# Side-chain swaps in a minibinder against a HepT-like protein

The target is a HepT-like domain-containing protein from Cyanophyceae, the cyanobacteria.

Target sequence: MTNLSIQDRINQELNKILQALQQLEIFLRELSNQSDVMYQNALINSIALNFHGVYTGIERIFEVIAKKIDQRFPTGDKWHRDLLEQMSVDIPRVRKAVITEETRLILDELRRFRHLVRSAYSCQLDEEKVLIIAHQIVNSYQTIINDIQLFCHNLSKGET

The site is mostly helical. Target residues F27, M38, Y39, A42 and L49 offer nonpolar surface, interspersed with polar Q23, N45, S46 and N50. Charged E30, D36 and R60 also line the site, and a loop contributes C123 and L125.

The binder has 63 residues and presents two helices joined by an acidic loop.

Starting binder: MISRRERRRRIRRFMEILGEFLSSVVNYLSDDGDDDDDDDAVFFFIAPSALSSFAAAFAKLVQ

A model of the two together, with the target as the first chain:
């Protein structure tokens, strides 16, 4: 029988996120060397897939914390934004903030740019937006990861 | 005009990148986490579009 601790579940998700970031960086680097339009398009779509994996992986970590530790999950139209706010505050007698304000602002920008398709009917990527958000995550992911890792470490210490 | 060896090198690099993409798709499909409904339709189109574009790029590479 295998029951993952909350810490193990978070670390499992972080490993998947880091792998997706590695792959995203590989695709970005390959893209800078290419002039063929179809190969560029393949790489841009590959970047979008990995960005979605990174962003949803981070939200999944926060969902685990909200459901298993906080025992409350935001509802309503703005739940993505409310979840980030929930992770950025101390909850007395439950847990310290999961992320700093700096990280919340980074993630809020990623949240605003998360919809990479121009319209539901066309299913066409917004290629300029994909590249903007990819560069943003590459430049900022360590701040996000460090906050979550520190939180996870502090859970281990407080276990007793 | 490229040599036979240079064409082979480019094909090998292309196959490496395609392998990374396929690994991304496998990782996405193998996720044991919570259901991720919001974006499944988007990624249902994105992954096939990428694969189609890889195929078109490969056809040009081997001409």

All structures and binding outcomes here are computational estimates, and none has been measured. Each candidate makes one or two swaps in the reference, meaning the best design so far, and is compared with it. Swap positions always belong to the binder.

## 1. D to S at position 36 and S to A at position 53

Binder D36, in the loop, has no stable partner, while S53 in helix 2 rests against target M38, N41 and A42. The candidate scores level with the reference and is set aside.

S36 is also unengaged. A53 keeps target N41 and A42 but loses M38, and binder I46 picks up target L49. Alanine is probably close enough to serine in size to fill much the same role.

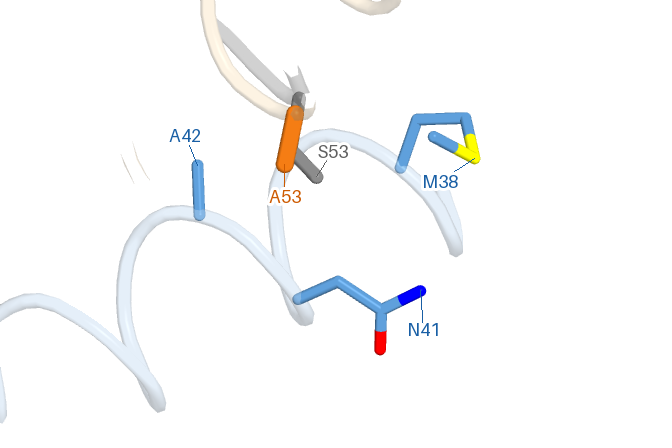
S to A at position 53, with the old side chain gray, the new one orange, and target M38, N41 and A42 blue. Only one of the repeated predictions is pictured each time, with dashes for its possible hydrogen bonds; the description keeps to bonds found in a majority of the models.

## 2. A to I at position 57

A57 in helix 2 lies against target M38 and Y39. Predicted affinity is essentially unchanged, so the reference stays.

I57 touches the same pair, while a few contacts elsewhere lapse, including a backbone hydrogen bond between binder E20 and target Q23. There seems to be room for a larger side chain, but the added bulk finds no new partner.

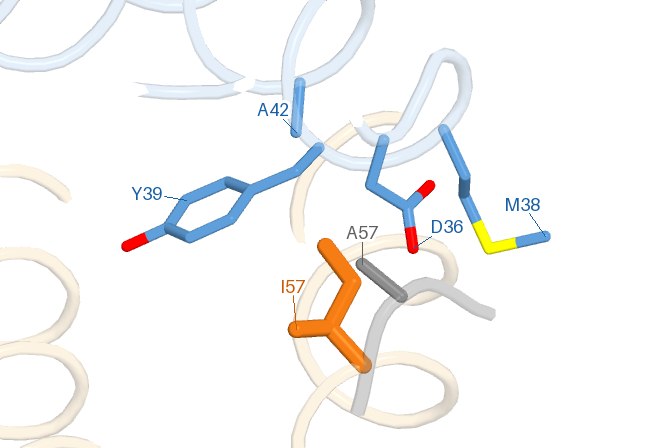
A to I at position 57, beside target D36, M38, Y39 and A42.

## 3. R to Y at position 13

R13 in helix 1 forms a salt bridge with target E30. This candidate scores far below the reference and is dropped.

Y13 lies against E30 and hydrogen-bonds to it, and binder D38 gains a salt bridge to target R118, while binder S53 loses target M38. The likely lesson is that a neutral hydrogen-bond donor cannot replace the positive charge facing E30.

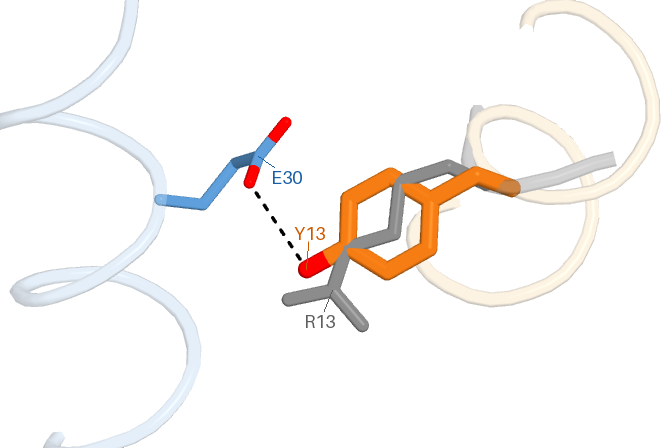
R to Y at position 13, with target E30.

## 4. D to E at position 34

D34 sits in the binder's loop and makes no lasting contact with the target. The swap is expected to enhance affinity, and this candidate becomes the reference.

E34 carries the same charge on a side chain one carbon longer, and it has no stable partner either. The contacts do not explain the gain.

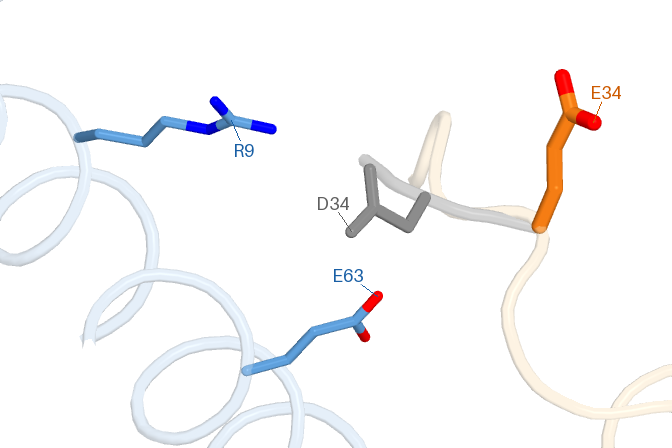
D to E at position 34, with target R9 and E63.

## 5. I to L at position 46

In the reference, I46 of helix 2 nestles among target N45, A48, L49 and L125. The leucine version scores below the reference and is not kept.

L46 holds A48, L49 and L125 but lets go of N45. Binder F21 also loses target S46, while binder D39 reaches target T56. The two side chains are isomers, so the cost in this setting probably comes from where they branch.

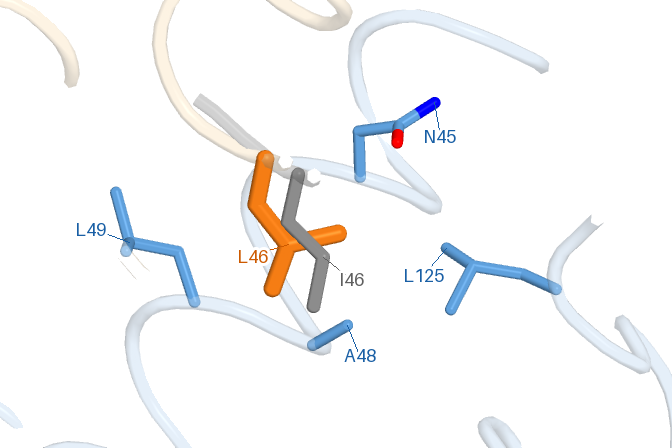
I to L at position 46, among target N45, A48, L49 and L125.

## 6. F to N at position 21 and D to Y at position 38

F21 in helix 1 leans on target S46, and D38 in helix 2 only grazes target H52 and H115. Together the swaps are expected to reduce affinity sharply, and both are discarded.

The binder can no longer be placed reliably, so its new contacts are unknown. Trading an interface ring for a small amide may remove nonpolar packing, but the bulky tyrosine could also be responsible.

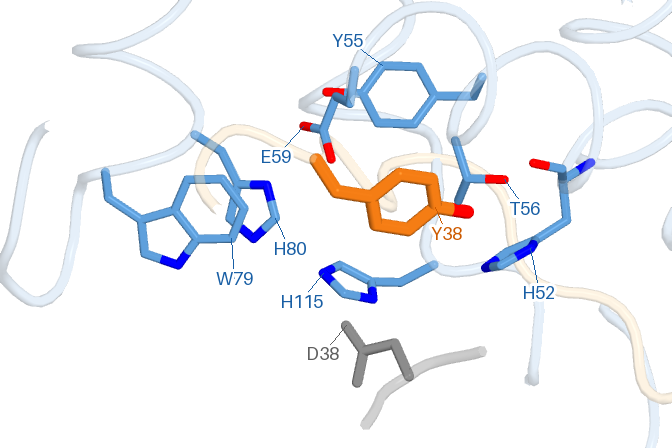
D to Y at position 38, overlaid on the reference pose near target H52, W79, H80 and H115.

## 7. D to S at position 31 and I to N at position 46

Binder loop residue D31 forms a salt bridge with target R60, and I46 contacts target N45, A48, L49 and L125. The pair scores below the reference, which stands.

S31 only brushes R60, and N46 has no persistent contact. The binder shifts, so that its Y28 and F43 meet target H52 in place of D39 and V42. Both the lost charge pair and a polar amide facing leucines are plausible costs, and they cannot be separated here.

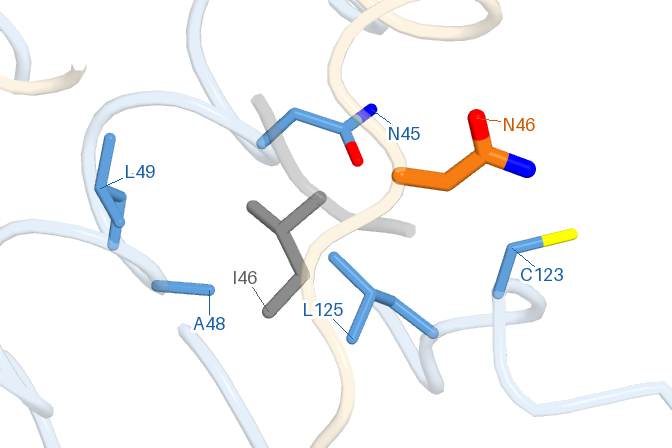
I to N at position 46, with target N45, A48, L49, C123 and L125.

## 8. R to P at position 13 and F to I at position 54

Binder R13 pairs with target E30, and F54 in helix 2 sits against target Y39 and A42. A large reduction in affinity is predicted, so neither swap carries forward.

No dependable bound arrangement emerges. Proline removes the charge and tends to break helices, while isoleucine lacks the broad ring that meets Y39. Either could account for the loss.

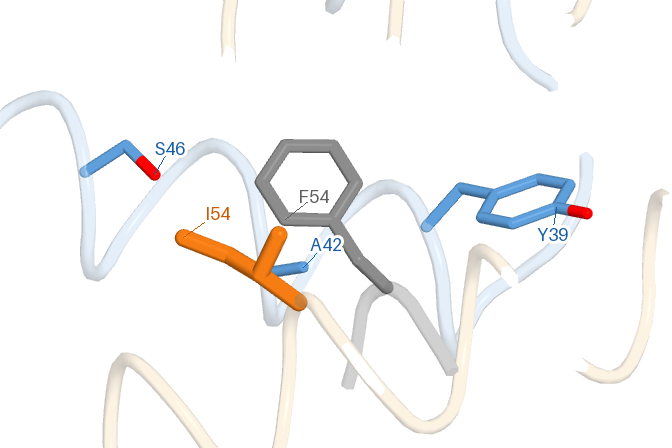
F to I at position 54, beside target Y39, A42 and S46.

## 9. A to L at position 50

A50 in helix 2 sets its methyl group against target N45. With leucine there, the candidate scores far below the reference and is rejected.

The prediction does not settle on a binding mode. Helix 2 probably runs so close to the target here that leucine cannot fit.

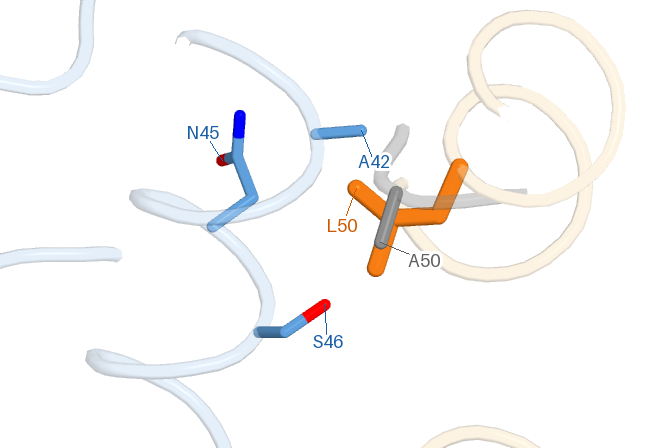
A to L at position 50, facing target A42, N45 and S46.

## 10. A to T at position 50 and F to V at position 54

These helix 2 residues lie a turn apart, A50 on target N45 and F54 on target Y39 and A42. The swaps are expected to reduce affinity greatly, and the reference is retained.

The placement is too uncertain to read contacts from. Threonine may crowd position 50 while valine underfills position 54, and both branch near the backbone, which helices disfavor. Their separate effects are unknown.

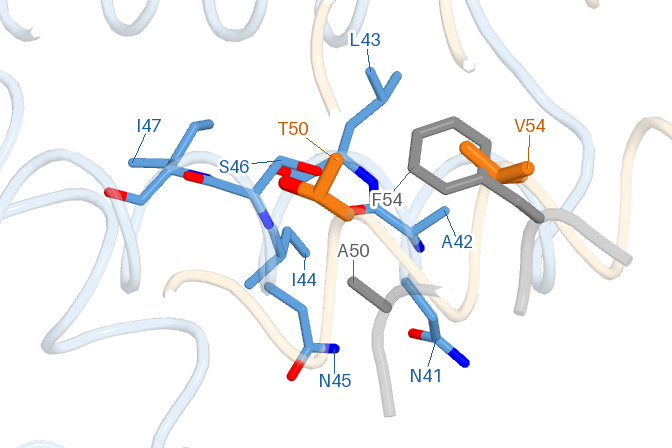
A to T at position 50 and F to V at position 54, overlaid on the reference pose along target N41 to I47.

## 11. Y to M at position 28

Y28 of helix 1 rests on target L49 in the reference. Methionine scores far below tyrosine and is not adopted.

This swap alone leaves the binder without a trustworthy position on the target. Methionine is hydrophobic too, which suggests that the site needs tyrosine's rigid ring, its hydroxyl, or both.

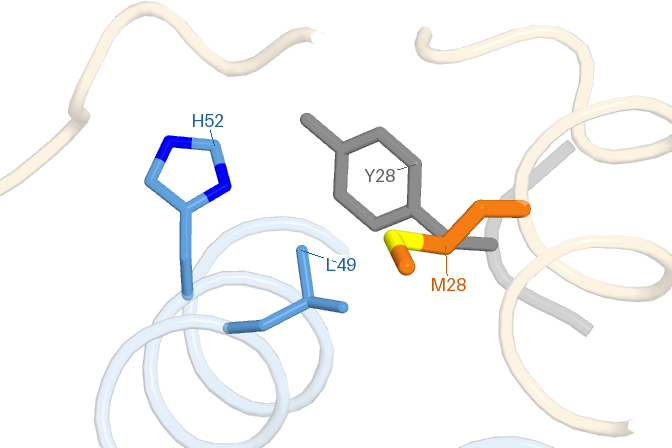
Y to M at position 28, overlaid on the reference pose with target L49 and H52.

## 12. F to W at position 21 and K to S at position 60

Binder F21 touches target S46, and K60, late in helix 2, makes a salt bridge with target D36. The candidate falls far below the reference and is abandoned.

Its docking is unresolved. Tryptophan may be too large for the space, and serine cannot keep the charge pair, but neither swap is tested alone.

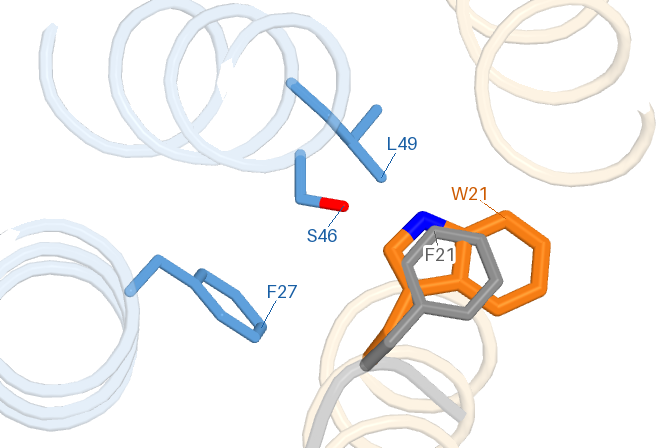
F to W at position 21, with target F27, S46 and L49.

## 13. D to P at position 36

In the reference, binder loop residue D36 makes only glancing contact with target H80. Proline scores about the same, and the reference is unchanged.

P36 has no regular partner. Binder D39 and V42 leave target H52, while V42 gains target V117 and binder F43 gains target L49. This loop position apparently tolerates a stiffer backbone and the loss of its charge.

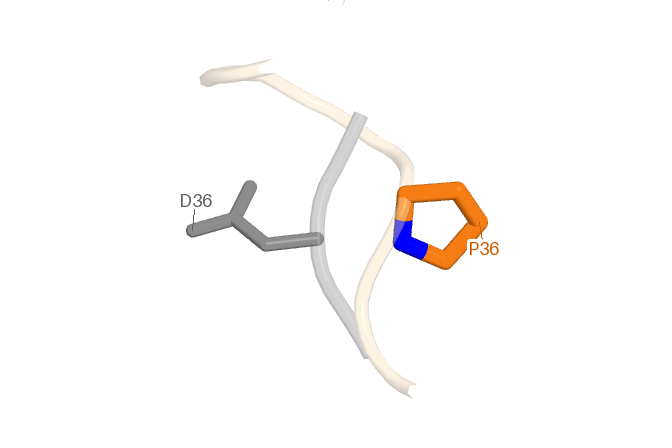
D to P at position 36, with the earlier binder overlaid on the new pose and no target residue near enough to draw.

## 14. E to N at position 20 and D to K at position 36

E20 in helix 1 hydrogen-bonds with target Q23 and lies across target I26 and F27, while binder D36 skims target H80. The combination is expected to reduce affinity and is not kept.

N20 touches Q23 and F27 but loses I26 and the hydrogen bonds, and binder S23 also loses its bond to Q23. K36 is unengaged. Since position 36 has tolerated other residues, the shorter side chain at 20 is the likelier cause, though the loop's charge reversal may contribute.

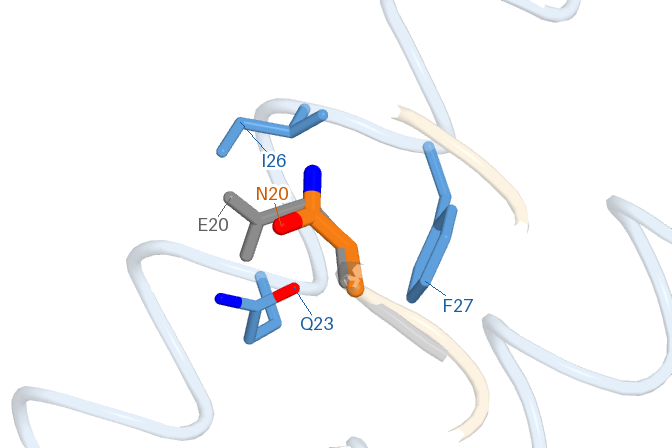
E to N at position 20, beside target Q23, I26 and F27.

## 15. E to I at position 20 and V to I at position 42

Binder E20 engages target Q23, I26 and F27, and V42 in helix 2 touches target H52. The candidate scores on a par with the reference and does not replace it.

I20 contacts all of glutamate's partners without hydrogen-bonding. I42 meets target V117 instead of H52, and binder D39 loses its bond to H52. Taken with candidate 14, this suggests that covering I26 and F27 may matter more at position 20 than polarity.

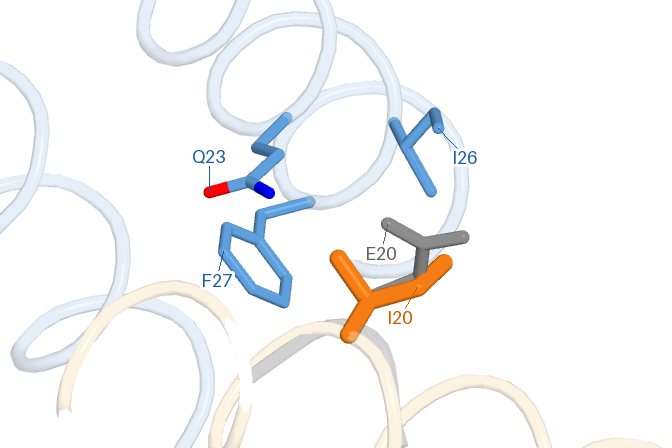
E to I at position 20, beside target Q23, I26 and F27.

## 16. I to L at position 46 and S to N at position 49

Binder I46 sits among target N45, A48, L49 and L125, and S49, a turn along helix 2, just reaches N45. This candidate scores above the reference and takes its place, carrying both swaps forward.

L46 contacts A48, L49 and L125, and N49 only grazes N45. Binder A50 loses N45, but N27 in helix 1 now meets target K16 and Q19 and hydrogen-bonds to the K16 backbone. Leucine alone scores lower in candidate 5, so N49 makes the difference alongside L46. It may subtly reseat the binder, since its own contacts do not explain the gain.

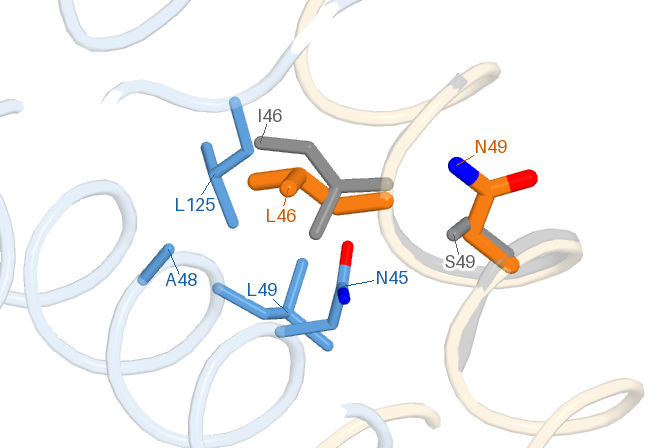
I to L at position 46 and S to N at position 49, with target N45, A48, L49 and L125.

## 17. S to A at position 23 and D to E at position 38

S23 in helix 1 hydrogen-bonds to target Q19 and Q23, while binder D38 now has no stable partner. Expected affinity hardly moves, and the reference holds.

A23 keeps only faint contact with the glutamines. E38 forms salt bridges with target R114 and R118, and binder F45 gains target A120. The gains may offset the losses, or both may be minor.

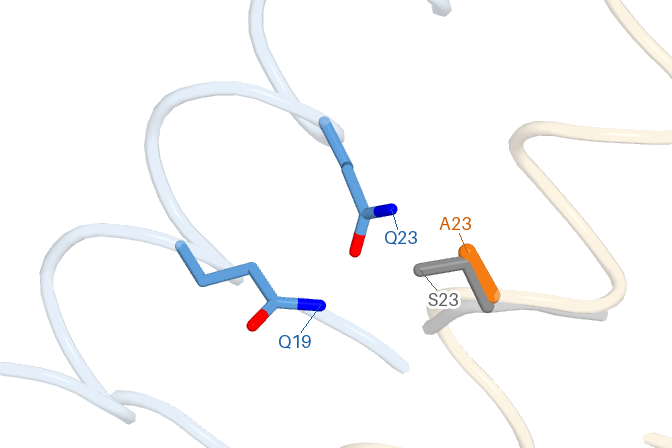
S to A at position 23, with target Q19 and Q23.

## 18. D to E at position 38

Binder D38, in helix 2 and without a lasting target contact, is swapped on its own. The result is level with the reference, so aspartate stays.

The longer E38 reaches target R114 for a salt bridge, and binder A50 regains target N45. The bridge may be too exposed to water to add much. Comparison with candidate 17 suggests that the hydrogen bonds of binder S23 are also dispensable.

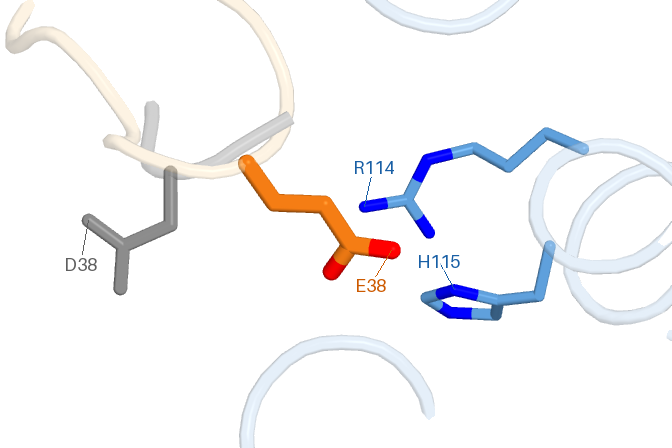
D to E at position 38, with target R114 and H115.

## The resulting design

Candidate 16 is the best overall and scores far above the starting binder. It carries D to E at position 34, I to L at position 46 and S to N at position 49.

Final binder: MISRRERRRRIRRFMEILGEFLSSVVNYLSDDGEDDDDDDAVFFFLAPNALSSFAAAFAKLVQ

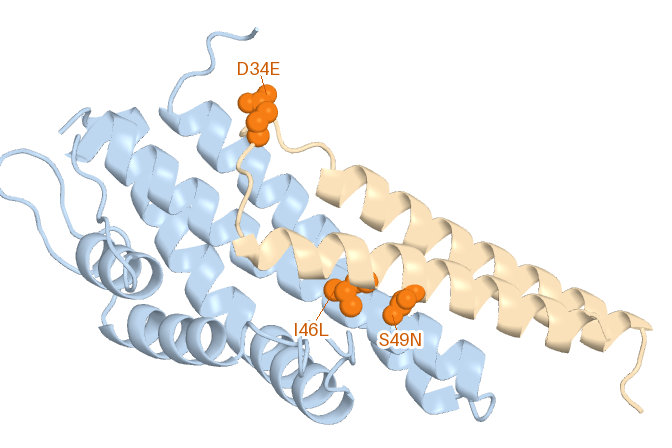
The final complex, with the target pale blue, the binder pale orange, and side chains that differ from the start as orange spheres.

## What this target wants from a binder

On binder helix 1, the predictions favor a positive charge at 13 opposite target E30, and tyrosine at 28, which in the final model contacts target L49 and G53 and hydrogen-bonds to H52. Single swaps support both. Binder F14, I17 and F21 cover the surface around target F27 and Y39, and position 20 appears to need enough reach for target I26.

On helix 2, they favor a small residue at 50 and an aliphatic one at 46 against target L49 and L125, with leucine preferred only in company with binder N49. Binder F21 and F54, and the salt bridges from binder D31 to target R60 and binder K60 to target D36, look worth keeping, although that evidence comes from paired swaps. Glutamate is favored at loop position 34 for no visible reason.

Binder positions 23, 36, 38, 42, 53 and 57 accept some changes without predicted gain. The changes to avoid are added bulk at 50, loss of the charge at 13, replacement of the ring at 28 and, less certainly, reshaping the phenylalanines at 21 and 54 or making 46 polar.